Researcher: An arginine projects from one of the target's helices, just where the nanobody's CDR2 and CDR3 loops meet. The target is a homing endonuclease, or possibly one domain of it, from an unclassified Caudoviricetes virus.

The target sequence is: MVNYILYEHVNKINGKKYIGITNDKTIRWRNNGIAYNPYGKYESKFWYAIQKYGWDNFEHNILLDNLTFEEACEREKKRFQSMI

The starting nanobody is: QVQLVESGGGLVQAGGSLRLSCAVSGRTFTVLGVGWFRQAPGKEREFVATIETIDDETLYADSVKGRFTISRDTAKNMVFLQMNSLKIEDTALYYCAVPRTLSLRKRSSESGYDYWGQGTQVTVSS

Predicted starting complex, target first:
């Protein structure tokens, strides 16, 4: 199964990035990013940024595609490490 | 607007070396892969080498393994192709290319790349 992507949401106003993986972009990104709402379970900087800046003020980019789950997880980890 | 400019081509004797450079400018998206391709007269453009920028993983065509090395300079948005032990059959127009999205299963395919430079000529003489 090679249906995973590595993606980013780039805040057009401040340049900050969210990095993620998914096997279903259509569901993950629908409804102005509602899937990122933690519903009070924890604090989410990204959900806060969506509310503050608006979903359409992010650029939504697919960085890598045709990944297995394991390949996506590995790339996600390395992408976070490169951003430190 | 993304622009790719290759340089470093020229005339070299068989057994010699050249280093090609690819300068990537004008991009508005994250570039996670850079590939080198080549085209000899009358032939299809063929894959040479690619580098994944997240971890510098490389992939080479069998015909160049052990002779060519792809690398990058993270500070300068530059990608290089070091070509050693050059052969007459390496004569070609060499292109660098970048994808908008790096398709991991298409890294060695022309169709995996969206933006192309104009090419730099490498001519290997006997």
């Amino acid at each position: 199964m090679v249906n995973y992507i590595l993606y980013e949401h780039v805040n057009k106003i401040n340049g900050k990035k969210y990095i993620g993986i998914t096997n279903d972009k259509t569901i993950r990104w629908r409804n102005n990013g509602i899937a990122y709402n933690p519903y009070g379970k924890y604090e989410s900087k990204f959900w806060y940024a969506i509310q503050k800046y608006g979903w359409d003020n992010f650029e939504h980019n697919i960085l890598l595609d045709n990944l297995t789950f394991e390949e996506a997880c590995e790339r996600e980890k390395k992408r976070f490490q490169s951003m430190i | 607007q993304v622009q790719l400019v290759e340089s470093g081509g020229g005339l070299v004797q068989a057994g010699g070396s050249l280093r090609l450079s690819c300068a990537v400018s004008g991009r508005t998206f994250t570039v996670l892969g850079v590939g080198w391709f080549r085209q000899a007269p009358g032939k299809e453009r063929e894959f040479v080498a690619t580098i994944e920028t997240i971890d510098d993983e490389t992939l080479y065509a069998d015909s160049v393994k052990g002779r060519f090395t792809i690398s990058r300079d993270t500070a300068k948005n530059m990608v290089f192709l070091q070509m050693n032990s050059l052969k007459i059959e390496d004569t070609a127009l060499y292109y660098c290319a970048v994808p908008r999205t790096l398709s991991l299963r298409k890294r060695s395919s022309e169709s995996g790349y969206d933006y192309w430079g104009q090419g730099t000529q490498v001519t290997v003489s006997s």

How does this binder sit?

Modeller: That arginine is R75, numbering each chain sequentially rather than by an antibody scheme. It forms a salt bridge with binder E52 in CDR2, while CDR3 runs along target residues I62 to N66. These structures, like every binding change discussed here, are computational predictions and not experimental observations.

Researcher: Call the best design so far the reference. What does D55L do in the binder's CDR2?

Modeller: It is predicted to boost binding, and this mutant becomes the reference. The aspartate forms a salt bridge with target K78, whereas leucine lies against target E74, R75 and K78. Charged side chains have hydrocarbon stems, and covering them is probably worth more here than the ion pair.

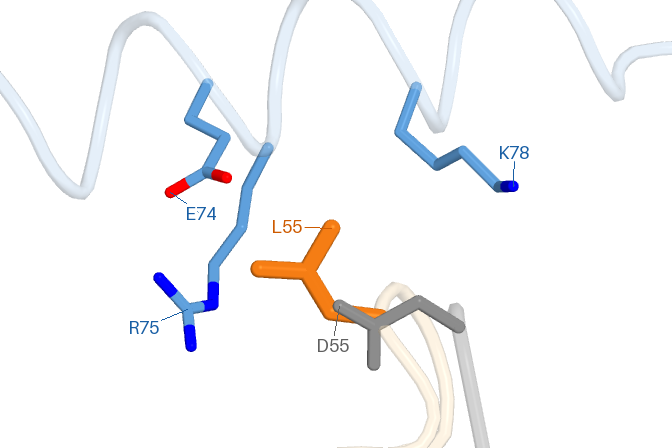
D55L beside target E74, R75 and K78, with the old side chain gray, the new one orange and target residues blue. Each close-up shows one of several predicted models, with close polar atoms joined by dashes; the description keeps to bonds found in a majority of the models.

Researcher: And I54D, next door?

Modeller: That mutant is predicted to bind worse. Isoleucine rests on target R75 and K78; aspartate instead makes a backbone hydrogen bond to K78 and a salt bridge with target R79. Binder E57 also ends up near the like-charged target E74. Lost packing and repulsion may outweigh the polar gains.

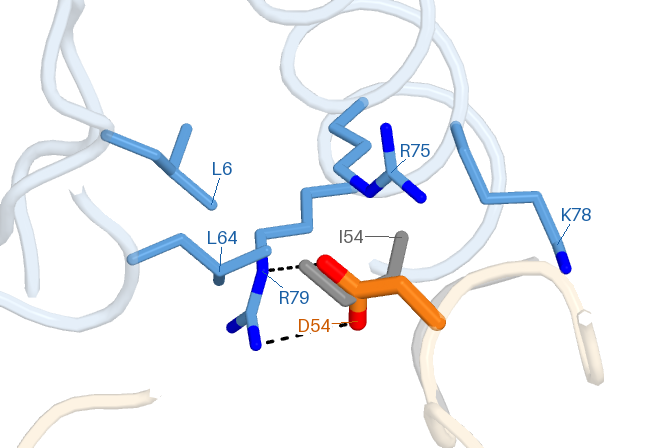
I54D with target R75, K78 and R79.

Researcher: What about T101S in CDR3?

Modeller: The substitution is predicted to diminish binding. Threonine hydrogen-bonds to the backbone of target I62 and fits against I62, L64 and D65, while serine touches only target L63. Threonine's methyl group may both supply packing and orient the hydroxyl.

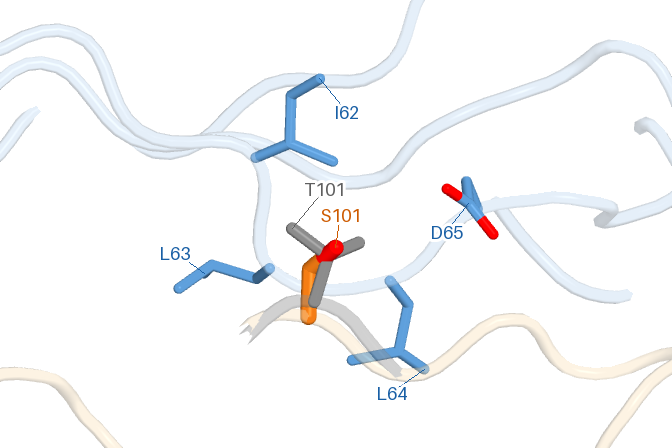
T101S along target I62 to D65.

Researcher: How does L102N fare, one step along?

Modeller: It is predicted to bind far worse. The leucine's backbone hydrogen-bonds with that of target L63 and D65, much as neighbouring strands pair. With asparagine, the binder cannot be placed reliably, so it is only a guess that the polar amide disturbs this pairing.

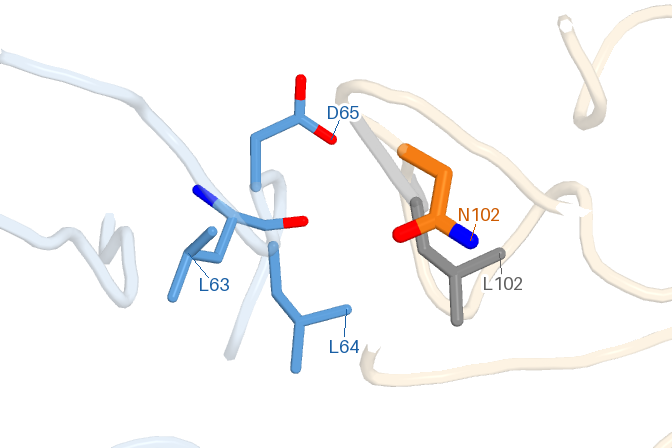
L102N beside target L63, L64 and D65.

Researcher: Back in CDR2, what does I54L do?

Modeller: Predicted binding is about the same, so the reference keeps isoleucine. Leucine stays on target R75 and trades K78 for target L6. Binder T30 gains hydrogen bonds to target E8 and K17, while binder R105 lets go of target N66. These changes may cancel.

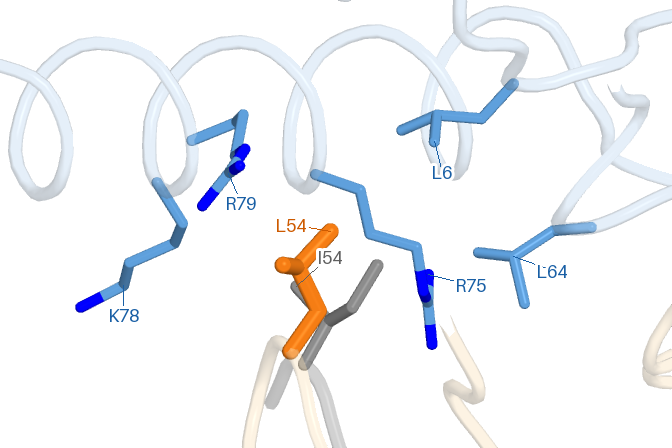
I54L among target L6, R75 and K78.

Researcher: And E52V in the same loop?

Modeller: It is predicted to diminish binding sharply. Glutamate lies against target L64 and pairs with R75, and the mutant has no dependable bound arrangement. Valine is short and uncharged, which suggests that the lost salt bridge matters.

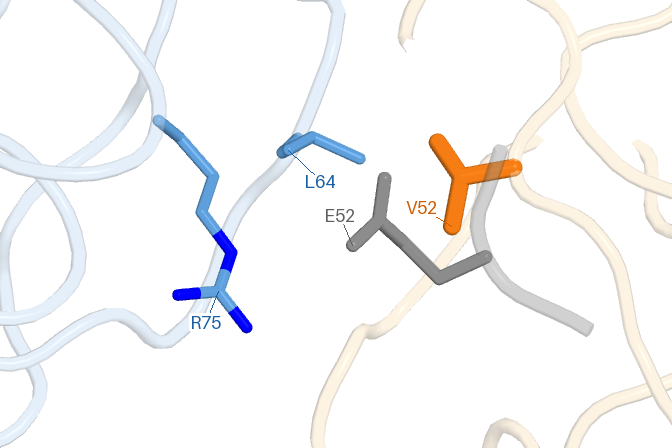
E52V with target L64 and R75.

Researcher: Suppose L32I in CDR1 comes with L102S, L104T and R105P in CDR3.

Modeller: That mutant is predicted to bind much worse, and the binder shifts. Its I32 keeps target L63 and L64 and adds M83, and its S102 keeps the backbone pairing. But L104's backbone bond to target D65 and packing against L67, E71 and R75 dwindle to threonine grazing D65 and L67. Proline gives up R105's salt bridge with target E71. New hydrogen bonds from binder T30 and R100 evidently do not compensate, though no single substitution can be blamed.

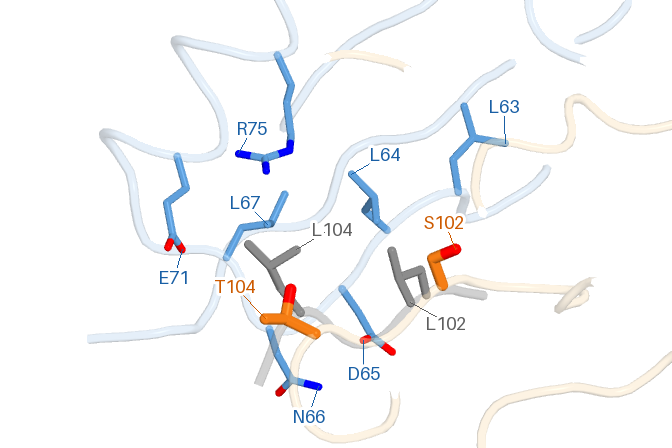
L104T and L102S with target L63 to L67, E71 and R75.

Researcher: What about L102T alone?

Modeller: This is predicted to diminish binding greatly. Threonine keeps the backbone bonds to target L63 and D65 and touches L64. However, binder S103 loses its hydrogen bonds to target D65 and N66, and binder L104 its backbone bond to D65. A polar side chain branching close to the backbone may unsettle the adjoining loop.

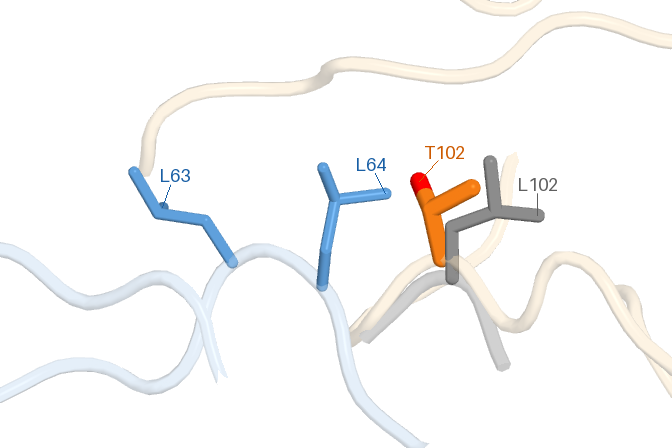
L102T beside target L63 and L64.

Researcher: Take T28K and L32I in CDR1, with T101A and R105Q in CDR3.

Modeller: The combination is predicted to bind worse, with the binder repositioned. Its K28 only brushes the target, and I32 keeps leucine's contacts. Alanine loses the hydrogen bond to target I62. Glutamine still bonds to the backbone of target N66 but lacks arginine's salt bridge with E71 and packing against V2 and N66. Binder L104 also loses its backbone bond. Any of these losses could contribute.

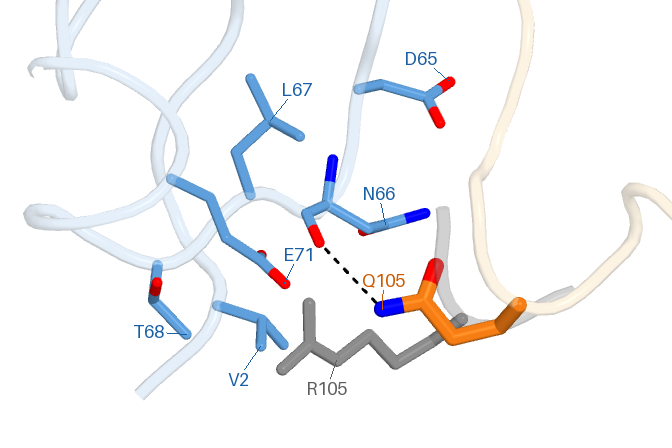
R105Q near target V2, N66 and E71.

Researcher: What happens with L104Y in CDR3?

Modeller: The mutant is predicted to bind better and becomes the reference. Tyrosine retains the backbone bond to target D65 and the packing against L67 and E71, though here not R75. Elsewhere, binder V24 and R27 reach target I84, and binder R107 no longer sits near the like-charged R75. The broad ring may suit this spot between loop and helix, but its own contacts do not explain the gain.

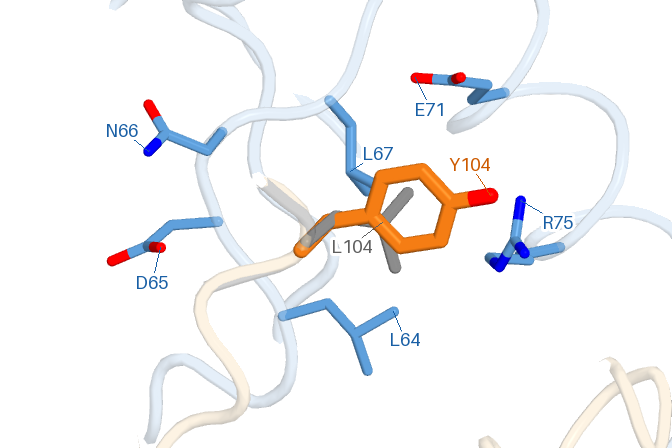
L104Y with target D65, L67, E71 and R75.

Researcher: And L32Q, E52M, T101Q and L102I, spanning all three CDRs?

Modeller: Together they are predicted to diminish binding severely, and the binder sits differently. Q32 exchanges packing against target L63, L64 and F80 for a hydrogen bond to the I62 backbone. Methionine loses the R75 salt bridge, Q101 scarcely meets the target, and I102 touches target L64 without the backbone pairing. With so much lost at once, the causes cannot be separated.

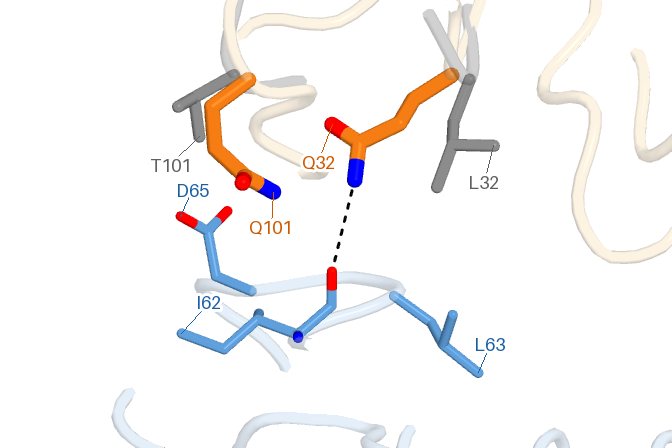
L32Q and T101Q near target I62, L63 and D65, with the old binder laid onto the new pose.

Researcher: How about T30S and L32M in CDR1, plus T101I and S103T in CDR3?

Modeller: This set is predicted to boost binding, and all four enter the reference. S30 loses threonine's hydrogen bond to target E8, and M32 keeps target L63 and L64 but not F80. I101 covers target I62 and L64 without the old hydrogen bond. T103 still bonds to target D65, no longer to N66, and nestles against both, while binder R105 adds a backbone hydrogen bond to N66. A better nonpolar fit is plausible, but the credit belongs to the group.

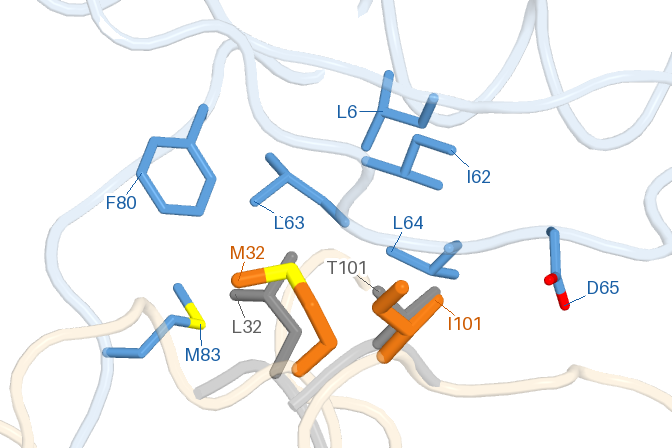
T101I and L32M with target I62 to D65 and F80.

Researcher: What does S30G do in CDR1?

Modeller: It leaves predicted binding essentially unchanged, and serine stays. Serine only skims target E8, K17 and L63, and glycine makes no lasting contact, so there seems little to lose.

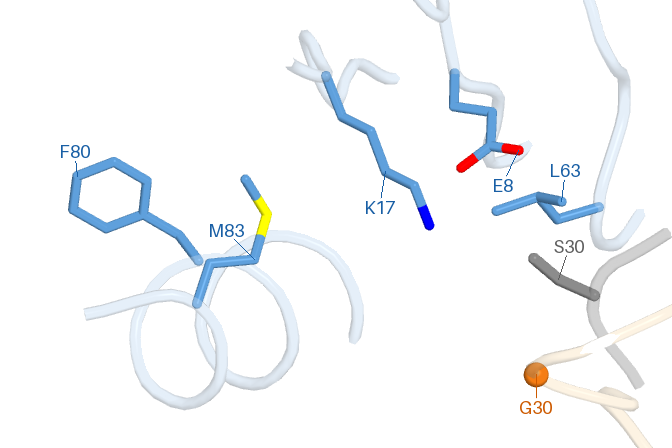
S30G near target E8, K17 and L63.

Researcher: And L102A in CDR3?

Modeller: With alanine, the nanobody is predicted to bind worse. The backbone pairing and contact with target L64 survive, but binder M32 and I101 come off L64, and Y104 loses a contact with target R75 that it has in this reference. Leucine's bulk may support its neighbours. The steeper falls with asparagine and threonine, in an earlier reference, suggest that polarity costs more than smallness.

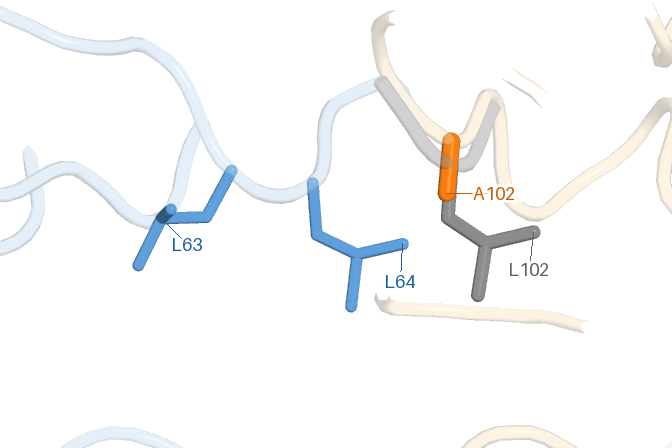
L102A beside target L63 and L64.

Researcher: What about T103Y beside it?

Modeller: It is predicted to diminish binding substantially. Tyrosine touches target D65 but loses threonine's hydrogen bond there and its contact with N66. Binder I101 leaves target L64, and binder R105 loses target V2 and its own backbone's bond to N66. The ring is probably too large for the loop to lie close.

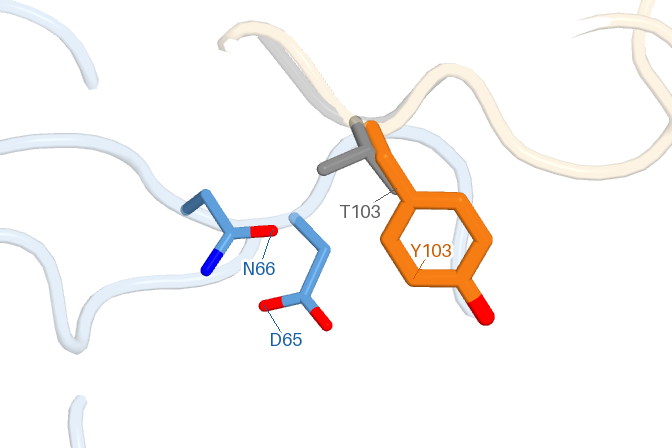
T103Y with target D65 and N66.

Researcher: Does L55D, restoring the original CDR2 residue, change anything?

Modeller: That mutant is predicted to bind far worse. Leucine covers target E74, R75 and K78, whereas with aspartate no trustworthy placement emerges. Both directions of this swap point to a preference for nonpolar packing here.

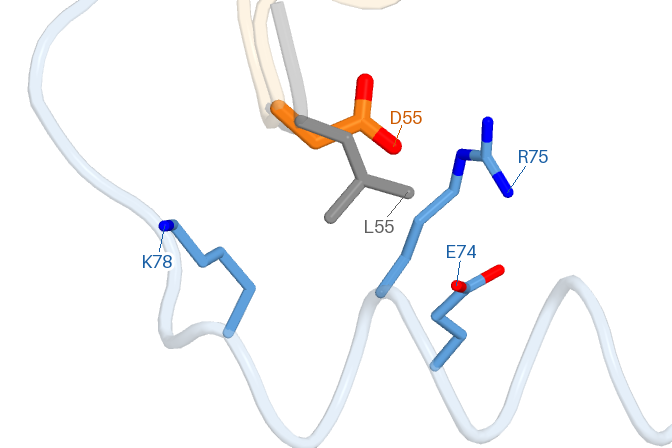
L55D near target E74, R75 and K78, with the mutant laid onto the reference pose.

Researcher: And I54V?

Modeller: Predicted binding holds about level, so isoleucine remains. Valine meets the same target residues, R75 and K78, and binder R72 picks up target M83. Isoleucine, leucine and valine all appear to serve here.

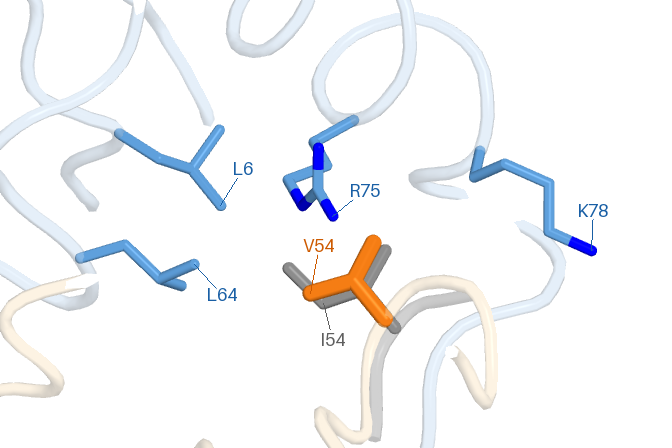
I54V with target R75 and K78.

Researcher: Consider S30E, E52W, I101F and T103I, across the three CDRs.

Modeller: They are predicted to diminish binding drastically, leaving the binder's position uncertain. Tryptophan cannot replace the salt bridge to target R75, nor isoleucine the side-chain hydrogen bond to target D65. Phenylalanine might crowd target I62 and L64, and glutamate might repel target E8, but these remain conjectures.

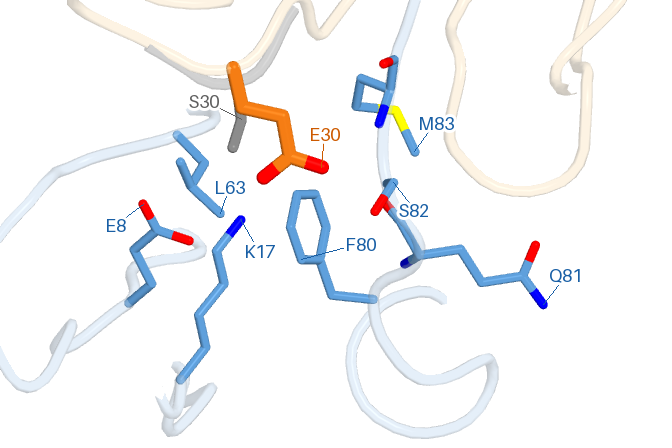
S30E near target E8, K17 and L63, with the mutant laid onto the reference pose.

Researcher: What of R27N in CDR1, I54F in CDR2, and I101P and Y104Q in CDR3?

Modeller: This mutant is predicted to bind much worse, with no credible complex to inspect. In the reference, R27 has no stable target contact, but the other three all lie against the target. Proline could distort CDR3, glutamine removes the aromatic surface, and phenylalanine may crowd the target helix. Their individual effects are unknown.

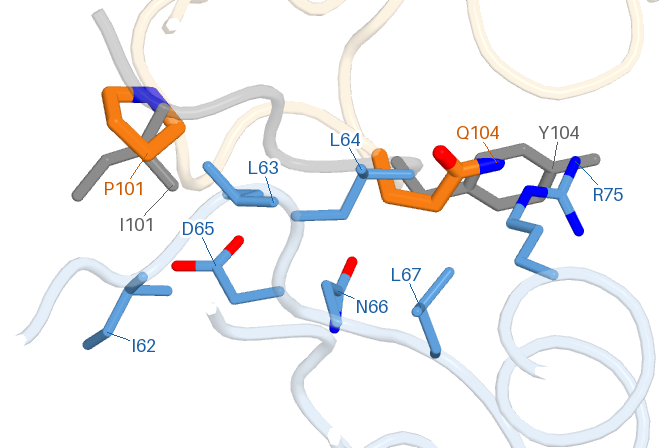
Y104Q and I101P along target I62 to L67 and R75, with the mutant laid onto the reference pose.

Researcher: Which design comes out best overall?

Modeller: The reference carrying T30S, L32M, D55L, T101I, S103T and L104Y. It is predicted to bind far better than the starting nanobody, and its interface is modelled with confidence.

Its sequence is: QVQLVESGGGLVQAGGSLRLSCAVSGRTFSVMGVGWFRQAPGKEREFVATIETILDETLYADSVKGRFTISRDTAKNMVFLQMNSLKIEDTALYYCAVPRILTYRKRSSESGYDYWGQGTQVTVSS

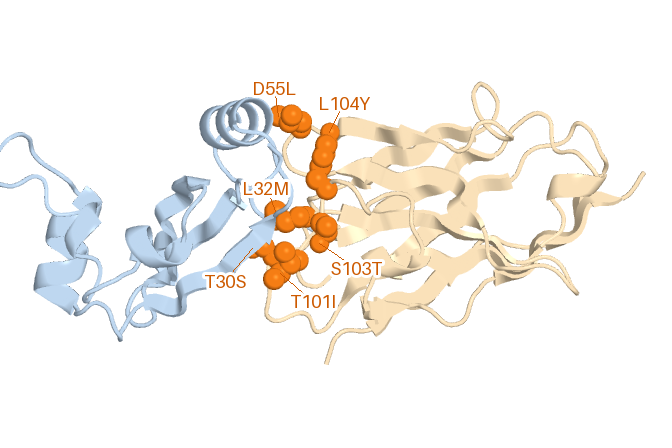
The final complex, with the target pale blue, the binder pale orange and side chains that differ from the start as orange spheres.

Researcher: So what does this target want from a binder?

Modeller: The predictions favor a CDR3 whose backbone, at 102 and 104, pairs with target L63 and D65, with leucine at 102 and tyrosine at 104. Around these, the best design has a compact hydroxyl side chain at 103 for target D65, arginine at 105 for target E71, and nonpolar residues at 32 and 101 over target I62 to L64, though the evidence for those comes mostly from grouped substitutions.

Against the target helix, they favor glutamate at binder position 52 to meet the charge of R75, with an aliphatic residue at 54 and leucine at 55 to cover the stems of R75 and K78. They disfavor aspartate at 54 or 55, even where it forms a salt bridge, along with valine at 52, serine at 101, a polar or very small residue at 102, and a bulky ring at 103.